User: The target is the DUF503 domain-containing protein from Aerophobetes bacterium.

Target sequence: MVIGTLELYIRLLSCNSLKDKRRIVKSLLSRIRNNFNVSIAEVGDYPLWRRAKIGIAFLSPNIQYSNKVLDKILEFIEKEGDFFIIDYRKEIL

Starting binder sequence: HPRRPKTLEEQEEAREELLEAYLEVLRVAKQRYEEKMRRGRGRMSPEERAEAFEAYERRTERALAQFRARLEELLEEDREWNALQ

This is the structural model for those sequences.
């Protein structure tokens, strides 16, 4: 039994204000939360309107399943259109 | 609710923003790779060095694929709007 974690550094495309960023990120977090059994929150870059730092954690039976779930989350974000994953950190505890 | 057509300037700005995002991914990936190689100097096997380079290559290849896919979407959207002019 392991804990899968993911730290995401994303750039928001077509985002024109901090108000837009807050709405867009909140919607993204909600959609991820609804499609994956994870704990997720914005964890940094709050004043940057075209950036977001997102933290994700979930309980997993093994390392292989953790990596599969992490890959699906990354793919989900990439398919949402206006997000570009600048970097990510994957850790399995 | 249909979006208003983009001006040519707005179309160019969207493509420039996408390019800037892609170049940032490349820069960050290179920085992480160089830092890993620097910190591993004298401690990494040839196999570990090859694995690090391959991971870096996969990151850049994925970034290019995302850039191409998104650029193609932008160009198609722009052609569609321009044809309605």
């Amino acid at each position: 039994m392991v804990i899968g974690t993911l730290e995401l550094y994303i750039r928001l495309l077509s985002c024109n204000s901090l108000k837009d960023k807050r709405r867009i990120v909140k919607s993204l977090l909600s959609r991820i939360r609804n499609n994956f059994n994870v704990s997720i929150a914005e964890v940094g870059d709050y004043p940057l309107w075209r950036r977001a730092k997102i933290g994700i954690a979930f309980l997993s039976p093994n390392i292989q399943y953790s990596n599969k779930v992490l890959d699906k989350i990354l793919e989900f974000i990439e398919k949402e259109g206006d997000f570009f994953i600048i970097d990510y950190r994957k850790e399995i505890l | 609710h249909p979006r208003r057509p983009k001006t040519l300037e707005e179309q160019e700005e969207a493509r420039e923003e996408l390019l800037e995002a892609y170049l940032e991914v490349l820069r960050v990936a290179k920085q992480r790779y160089e830092e890993k190689m620097r910190r591993g100097r004298g401690r990494m096997s040839p196999e570990e060095r090859a694995e690090a380079f391959e991971a870096y290559e996969r990151r850049t290849e994925r970034a290019l694929a995302q850039f191409r896919a998104r650029l193609e979407e932008l160009l198609e959207e722009d052609r569609e709007w321009n044809a309605l002019q």

Reply: All structures and mutation effects discussed here are computed predictions, not measurements.

User: The first step gives the binder tyrosine in place of Glu20 on helix 1 and alanine in place of Arg70 on helix 2. The old residues form salt bridges with target Arg11 and Asp82, respectively. What happens?

Reply: The variant is predicted to bind worse, with no reliable pose. Losing the charge pairs is a plausible cause, though neither mutation is isolated. The starting design remains the template, the best design so far, on which each step builds.

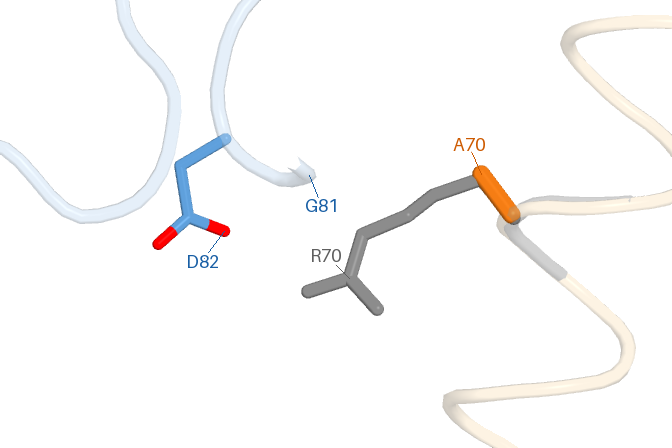
Alanine (orange) in place of binder Arg70 (gray), overlaid on the template's pose, with target Gly81 and Asp82 (blue). In every panel, a dashed line is a polar contact in that particular model; only those that persist from model to model count as bonds in the text.

User: What about asparagine in place of Val28, which rests against target Ile86 and Asp87 from helix 1?

Reply: It comes out behind in the prediction, and its placement is uncertain. A polar amide probably suits the hydrocarbon side chain of Ile86 less well than valine does.

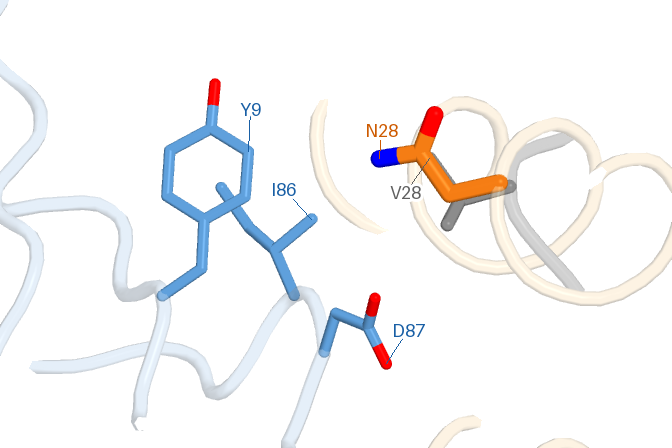
Asparagine in place of binder Val28, with target Tyr9, Ile86 and Asp87.

User: On helix 2, consider arginine in place of Ala55 and lysine in place of Gln66. Ala55 has no consistent partner, while Gln66 touches target Glu78 and Phe84 and hydrogen-bonds to the Phe83 backbone.

Reply: The pair is expected to enhance affinity, and both mutations enter the template. Lys66 hydrogen-bonds to the target backbone at Glu78, Glu80 and Phe83 and still lies against Phe84. Its charged tip likely suits the carbonyl oxygens where a target helix gives way to a loop. Arg55 sits near target Lys90, a like charge, but this step cannot separate the two effects.

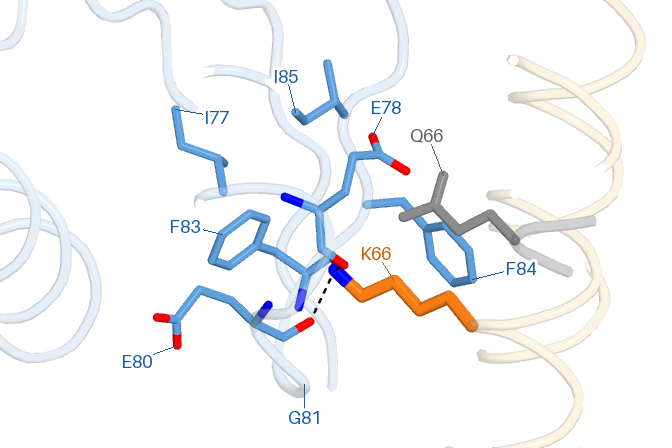
Lysine in place of binder Gln66, with target Glu78, Glu80, Phe83 and Phe84.

User: How does alanine in place of Val25 fare? This helix 1 valine presses against target Phe84 and Ile86.

Reply: Predicted binding is far worse, and no dependable pose emerges. A lone methyl group is probably too small to cover these hydrophobic strand residues.

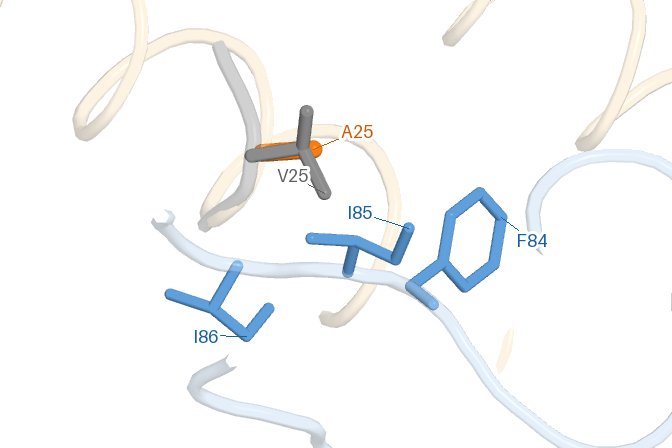
Alanine in place of binder Val25, overlaid on the template's pose, with target Phe84 and Ile86.

User: And aspartate in place of Tyr22, which only grazes target Phe84 from helix 1?

Reply: That falls far behind in the prediction, without a clear pose. So light a contact hardly explains the loss. A charge beside Phe84 may be costly, or the tyrosine may support the binder's own fold.

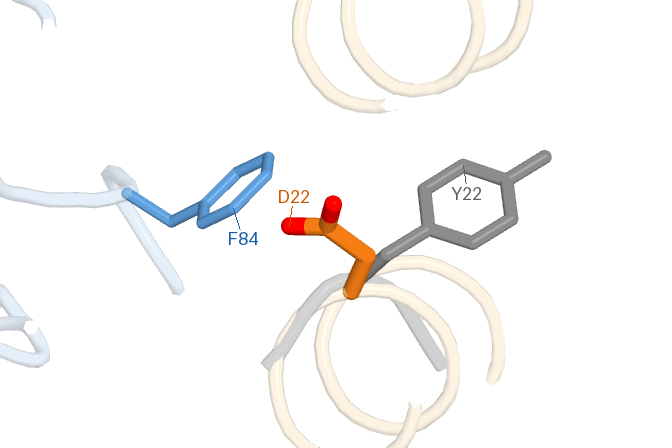
Aspartate in place of binder Tyr22, overlaid on the template's pose, with target Phe84.

User: Ala21 on helix 1 sits against target Arg11 and Phe84. What does tyrosine in place of Ala21 do?

Reply: It is expected to reduce affinity sharply, and the binder cannot be placed with confidence. The ring likely needs more room than this spot offers.

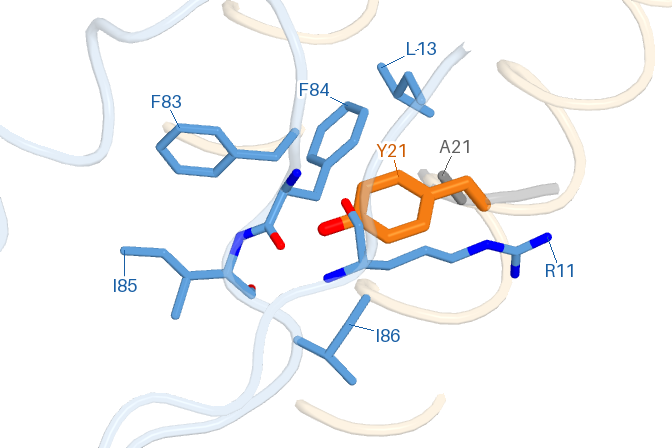
Tyrosine in place of binder Ala21, overlaid on the template's pose, with target Arg11, Leu13 and Phe84.

User: Take asparagine in place of Leu18 on helix 1, with glutamate in place of Phe67 on helix 2. Leu18 leans on target Phe84, and Phe67 just brushes it.

Reply: This variant is predicted to bind far worse, and its pose is unresolved. Both mutations put polar groups around a hydrophobic ring, so either or both could be responsible.

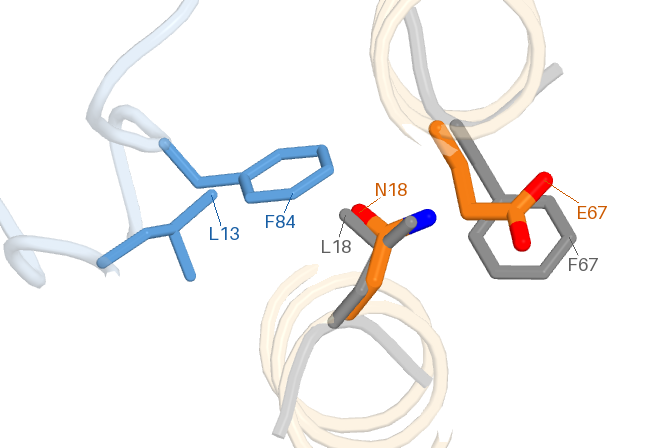
Asparagine in place of binder Leu18 and glutamate in place of Phe67, overlaid on the template's pose, with target Leu13 and Phe84.

User: What about tyrosine in place of Glu17 plus arginine in place of Lys66? Glu17, on helix 1, touches target Leu13, bonds to the Ser14 backbone and pairs with Arg50. Lys66 holds the target backbone at Glu78, Glu80 and Phe83.

Reply: The prediction puts this far behind. Tyr17 lies against target Arg11, Leu13 and Arg50 and bonds to the Leu12 and Arg50 backbone. Arg66 keeps the bonds to Glu78 and Phe83 but loses Glu80 and Phe84. Despite some gains elsewhere, binder Glu20 and Arg70 lose their salt bridges. The lost polar contacts may outweigh the new packing, though neither mutation can be singled out.

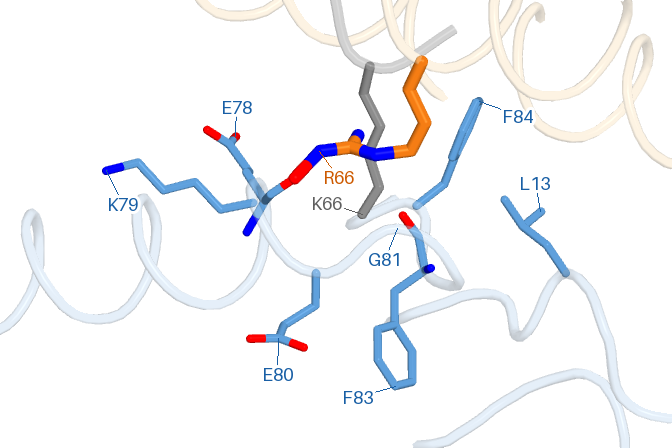
Arginine in place of binder Lys66, with target Glu78, Glu80, Phe83 and Phe84.

User: Suppose the only mutation is asparagine in place of Lys66, the residue holding that target loop.

Reply: A large drop in affinity is expected, with no trustworthy pose. Asparagine is short and neutral, so it probably cannot bridge the same backbone oxygens.

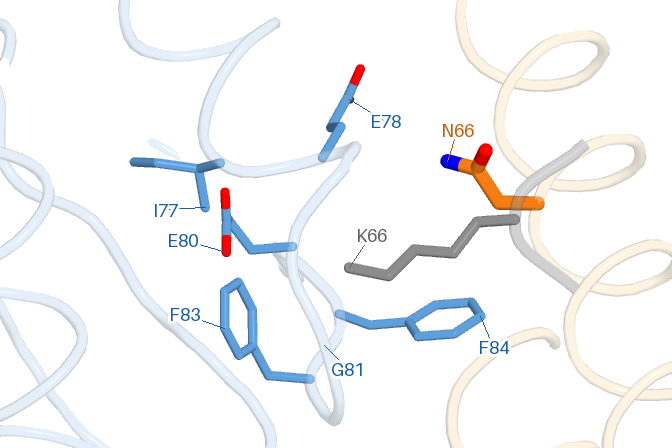
Asparagine in place of binder Lys66, with target Glu78, Glu80 and Phe83.

User: The lysine also lies along target Phe84. How does tryptophan in place of Lys66 do?

Reply: It too is predicted to bind far worse, and its placement is unclear. A bulky, rigid ring seems a poor substitute for a slender chain with a charged tip.

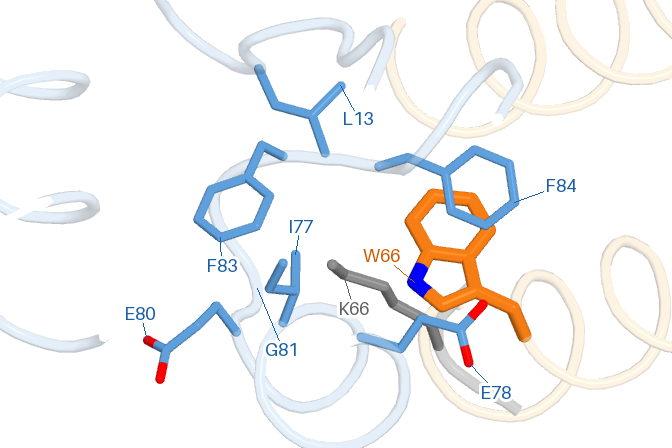
Tryptophan in place of binder Lys66, with target Glu78, Phe83 and Phe84.

User: On helix 2, what of phenylalanine in place of Arg55 and leucine in place of Arg62? Arg55 is near target Lys90, and Arg62 makes marginal contact with target Glu78.

Reply: Predicted binding is essentially unchanged, so the template keeps both arginines. Phe55 settles against target Tyr88, Leu62 still only skims Glu78, and binder Arg59 gains a salt bridge to Glu78. Neither arginine appears essential, although opposing effects could cancel.

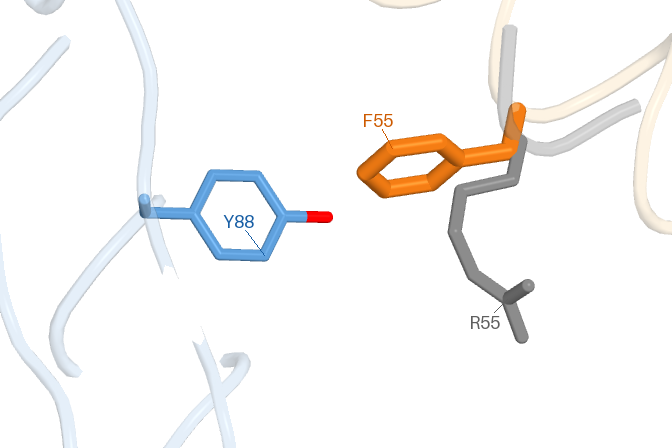
Phenylalanine in place of binder Arg55, with target Tyr88.

User: And histidine in place of Lys66, given the lysine's backbone bonds and its contact with target Phe84?

Reply: Histidine comes out behind in the prediction. It keeps the Phe84 contact but makes none of the backbone bonds, suggesting that packing alone does not replace them.

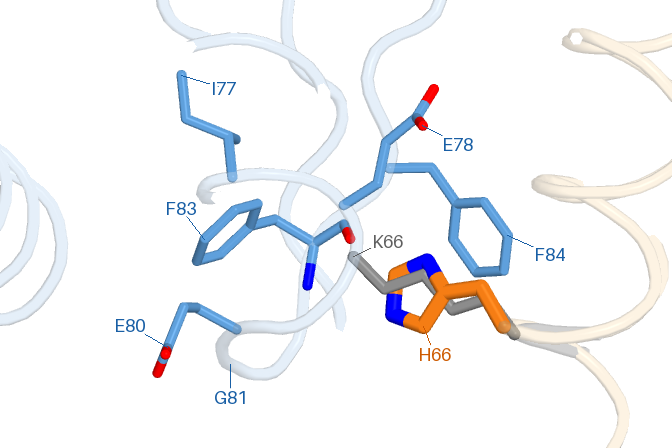
Histidine in place of binder Lys66, with target Glu78, Glu80, Phe83 and Phe84.

User: Consider methionine in place of Glu17 with aspartate in place of Val25. Glu17 meets target Leu13, Ser14 and Arg50, while Val25 covers target Phe84 and Ile86.

Reply: Together they are expected to reduce affinity greatly, leaving no reliable pose. A charge on the hydrophobic patch is a likely cause, consistent with the sensitivity of position 25 to alanine, but methionine's share is unknown.

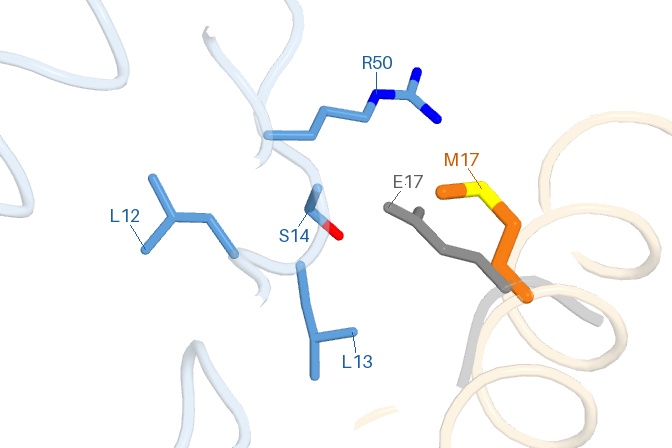
Methionine in place of binder Glu17, overlaid on the template's pose, with target Leu13, Ser14 and Arg50.

User: What if alanine in place of Val25, over that same patch, comes with glutamine in place of Ala29, a helix 1 residue with no regular target contact?

Reply: The result is far worse predicted binding and an uncertain pose. Ala25 alone already falls far behind, and Gln29 does not rescue it.

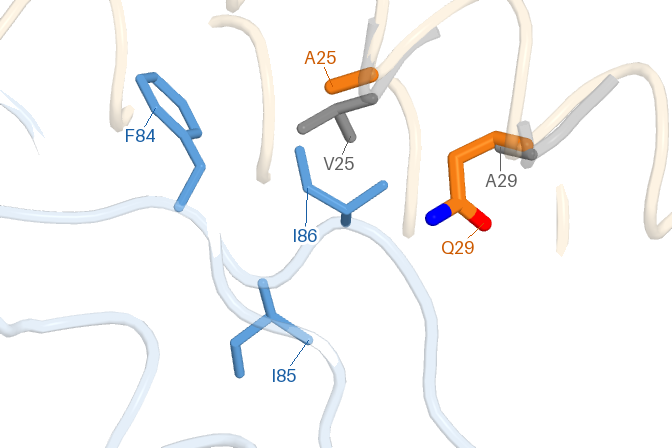
Alanine in place of binder Val25 and glutamine in place of Ala29, overlaid on the template's pose, with target Phe84 and Ile86.

User: How about leucine in place of Glu20 and aspartate in place of Glu24? Both helix 1 glutamates pair with target Arg11, and Glu24 also pairs with Arg51 and touches Ile86.

Reply: This lands far behind in the prediction, with no settled pose. Leucine removes a charge and aspartate shortens the reach of another, so the arginines may be left without partners. The individual effects are not separated.

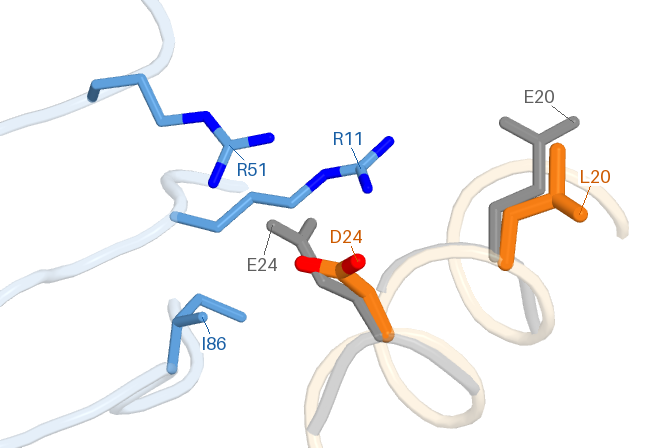
Leucine in place of binder Glu20 and aspartate in place of Glu24, overlaid on the template's pose, with target Arg11, Arg51 and Ile86.

User: What does serine in place of Glu24 do alone, at that site between target Arg11, Arg51 and Ile86?

Reply: It is predicted to bind worse. Ser24 still touches Ile86, but the salt bridges go and the binder shifts. Binder Glu17 takes over both arginines, while Glu20 loses target Arg11 and Leu18 loses target Phe84. Glu24 thus appears to hold helix 1 in register.

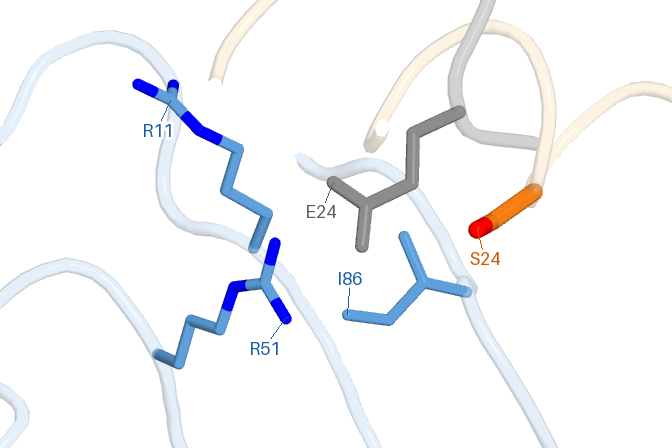
Serine in place of binder Glu24, with target Arg11, Arg51 and Ile86.

User: What about tyrosine in place of Phe67, which lightly touches target Phe84?

Reply: This is predicted to bind better and joins the template. Tyr67 still only brushes Phe84, while binder Arg62 gains packing and a salt bridge with target Glu75. The tyrosine's own contacts do not explain the gain, though a subtle adjustment of helix 2 might.

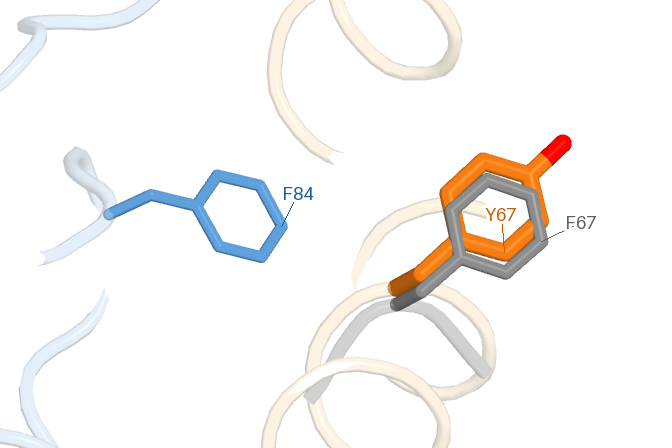
Tyrosine in place of binder Phe67, with target Phe84.

User: And asparagine in place of Ala63, a helix 2 residue that scarcely reaches target Phe84?

Reply: It comes out ahead in the prediction and is carried forward. Asn63 rests on Phe84 and hydrogen-bonds to the backbone of target Ile85, so its amide probably satisfies an exposed strand edge. Helix 1 contacts also change: Leu18, Tyr22 and Val25 gain packing on target Leu13, Phe84 and Arg11, respectively. Meanwhile, Glu17 loses its bond to target Ser14, Ala21 its contact with Phe84, and Glu24 its contact with Ile86.

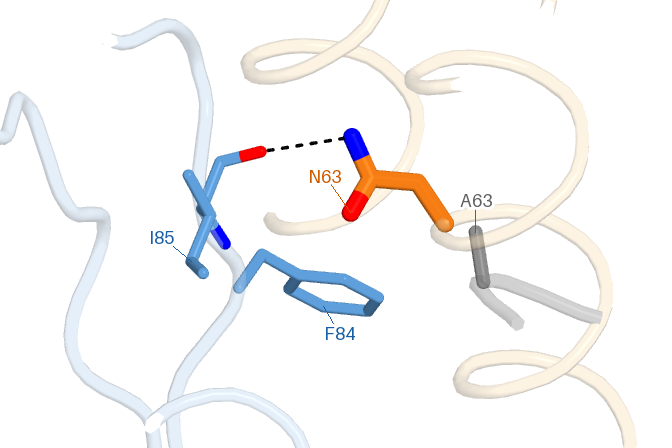
Asparagine in place of binder Ala63, with target Phe84 and Ile85.

User: Which design is best overall?

Reply: The current template, carrying Arg55, Asn63, Lys66 and Tyr67. It is predicted to bind far better than the start, with a confidently modelled interface.

Final sequence: HPRRPKTLEEQEEAREELLEAYLEVLRVAKQRYEEKMRRGRGRMSPEERAEAFERYERRTERNLAKYRARLEELLEEDREWNALQ

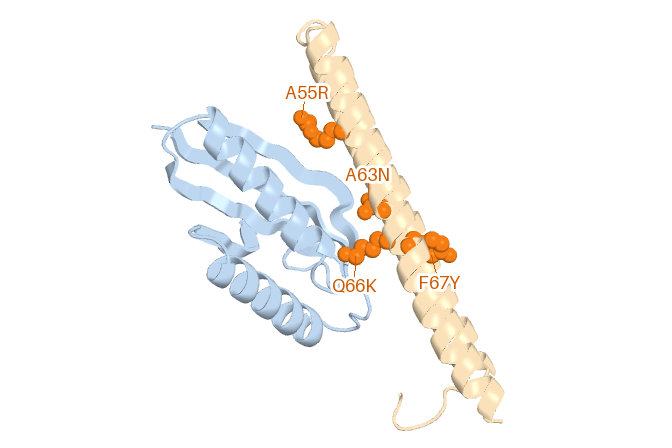
The final complex, with the target pale blue, the binder pale orange and the side chains that differ from the start as orange spheres.

User: What does this target want from a binder?

Reply: The predictions favor a hydrophobic cover for target Phe84 and Ile86, supplied by binder Leu18, Tyr22, Val25 and Val28, with a small residue at 21 and tyrosine over phenylalanine at 67. They also favor side chains that bond to the target's backbone: Lys66 at Glu78 and Phe83, and Asn63 at Ile85.

Around that core, they favor a long acidic side chain, Glu24, facing target Arg11 and Arg51. Binder Arg32, Arg59, Arg62 and Arg70 pair with target Asp87, Glu78, Glu75 and Asp82, respectively, though none is tested alone, and positions 55 and 62 appear tolerant.

The predictions argue against making the hydrophobic cover polar or charged, shrinking Val25, adding bulk at 21, removing the charge at 24, or exchanging Lys66 for a short or ring-shaped side chain.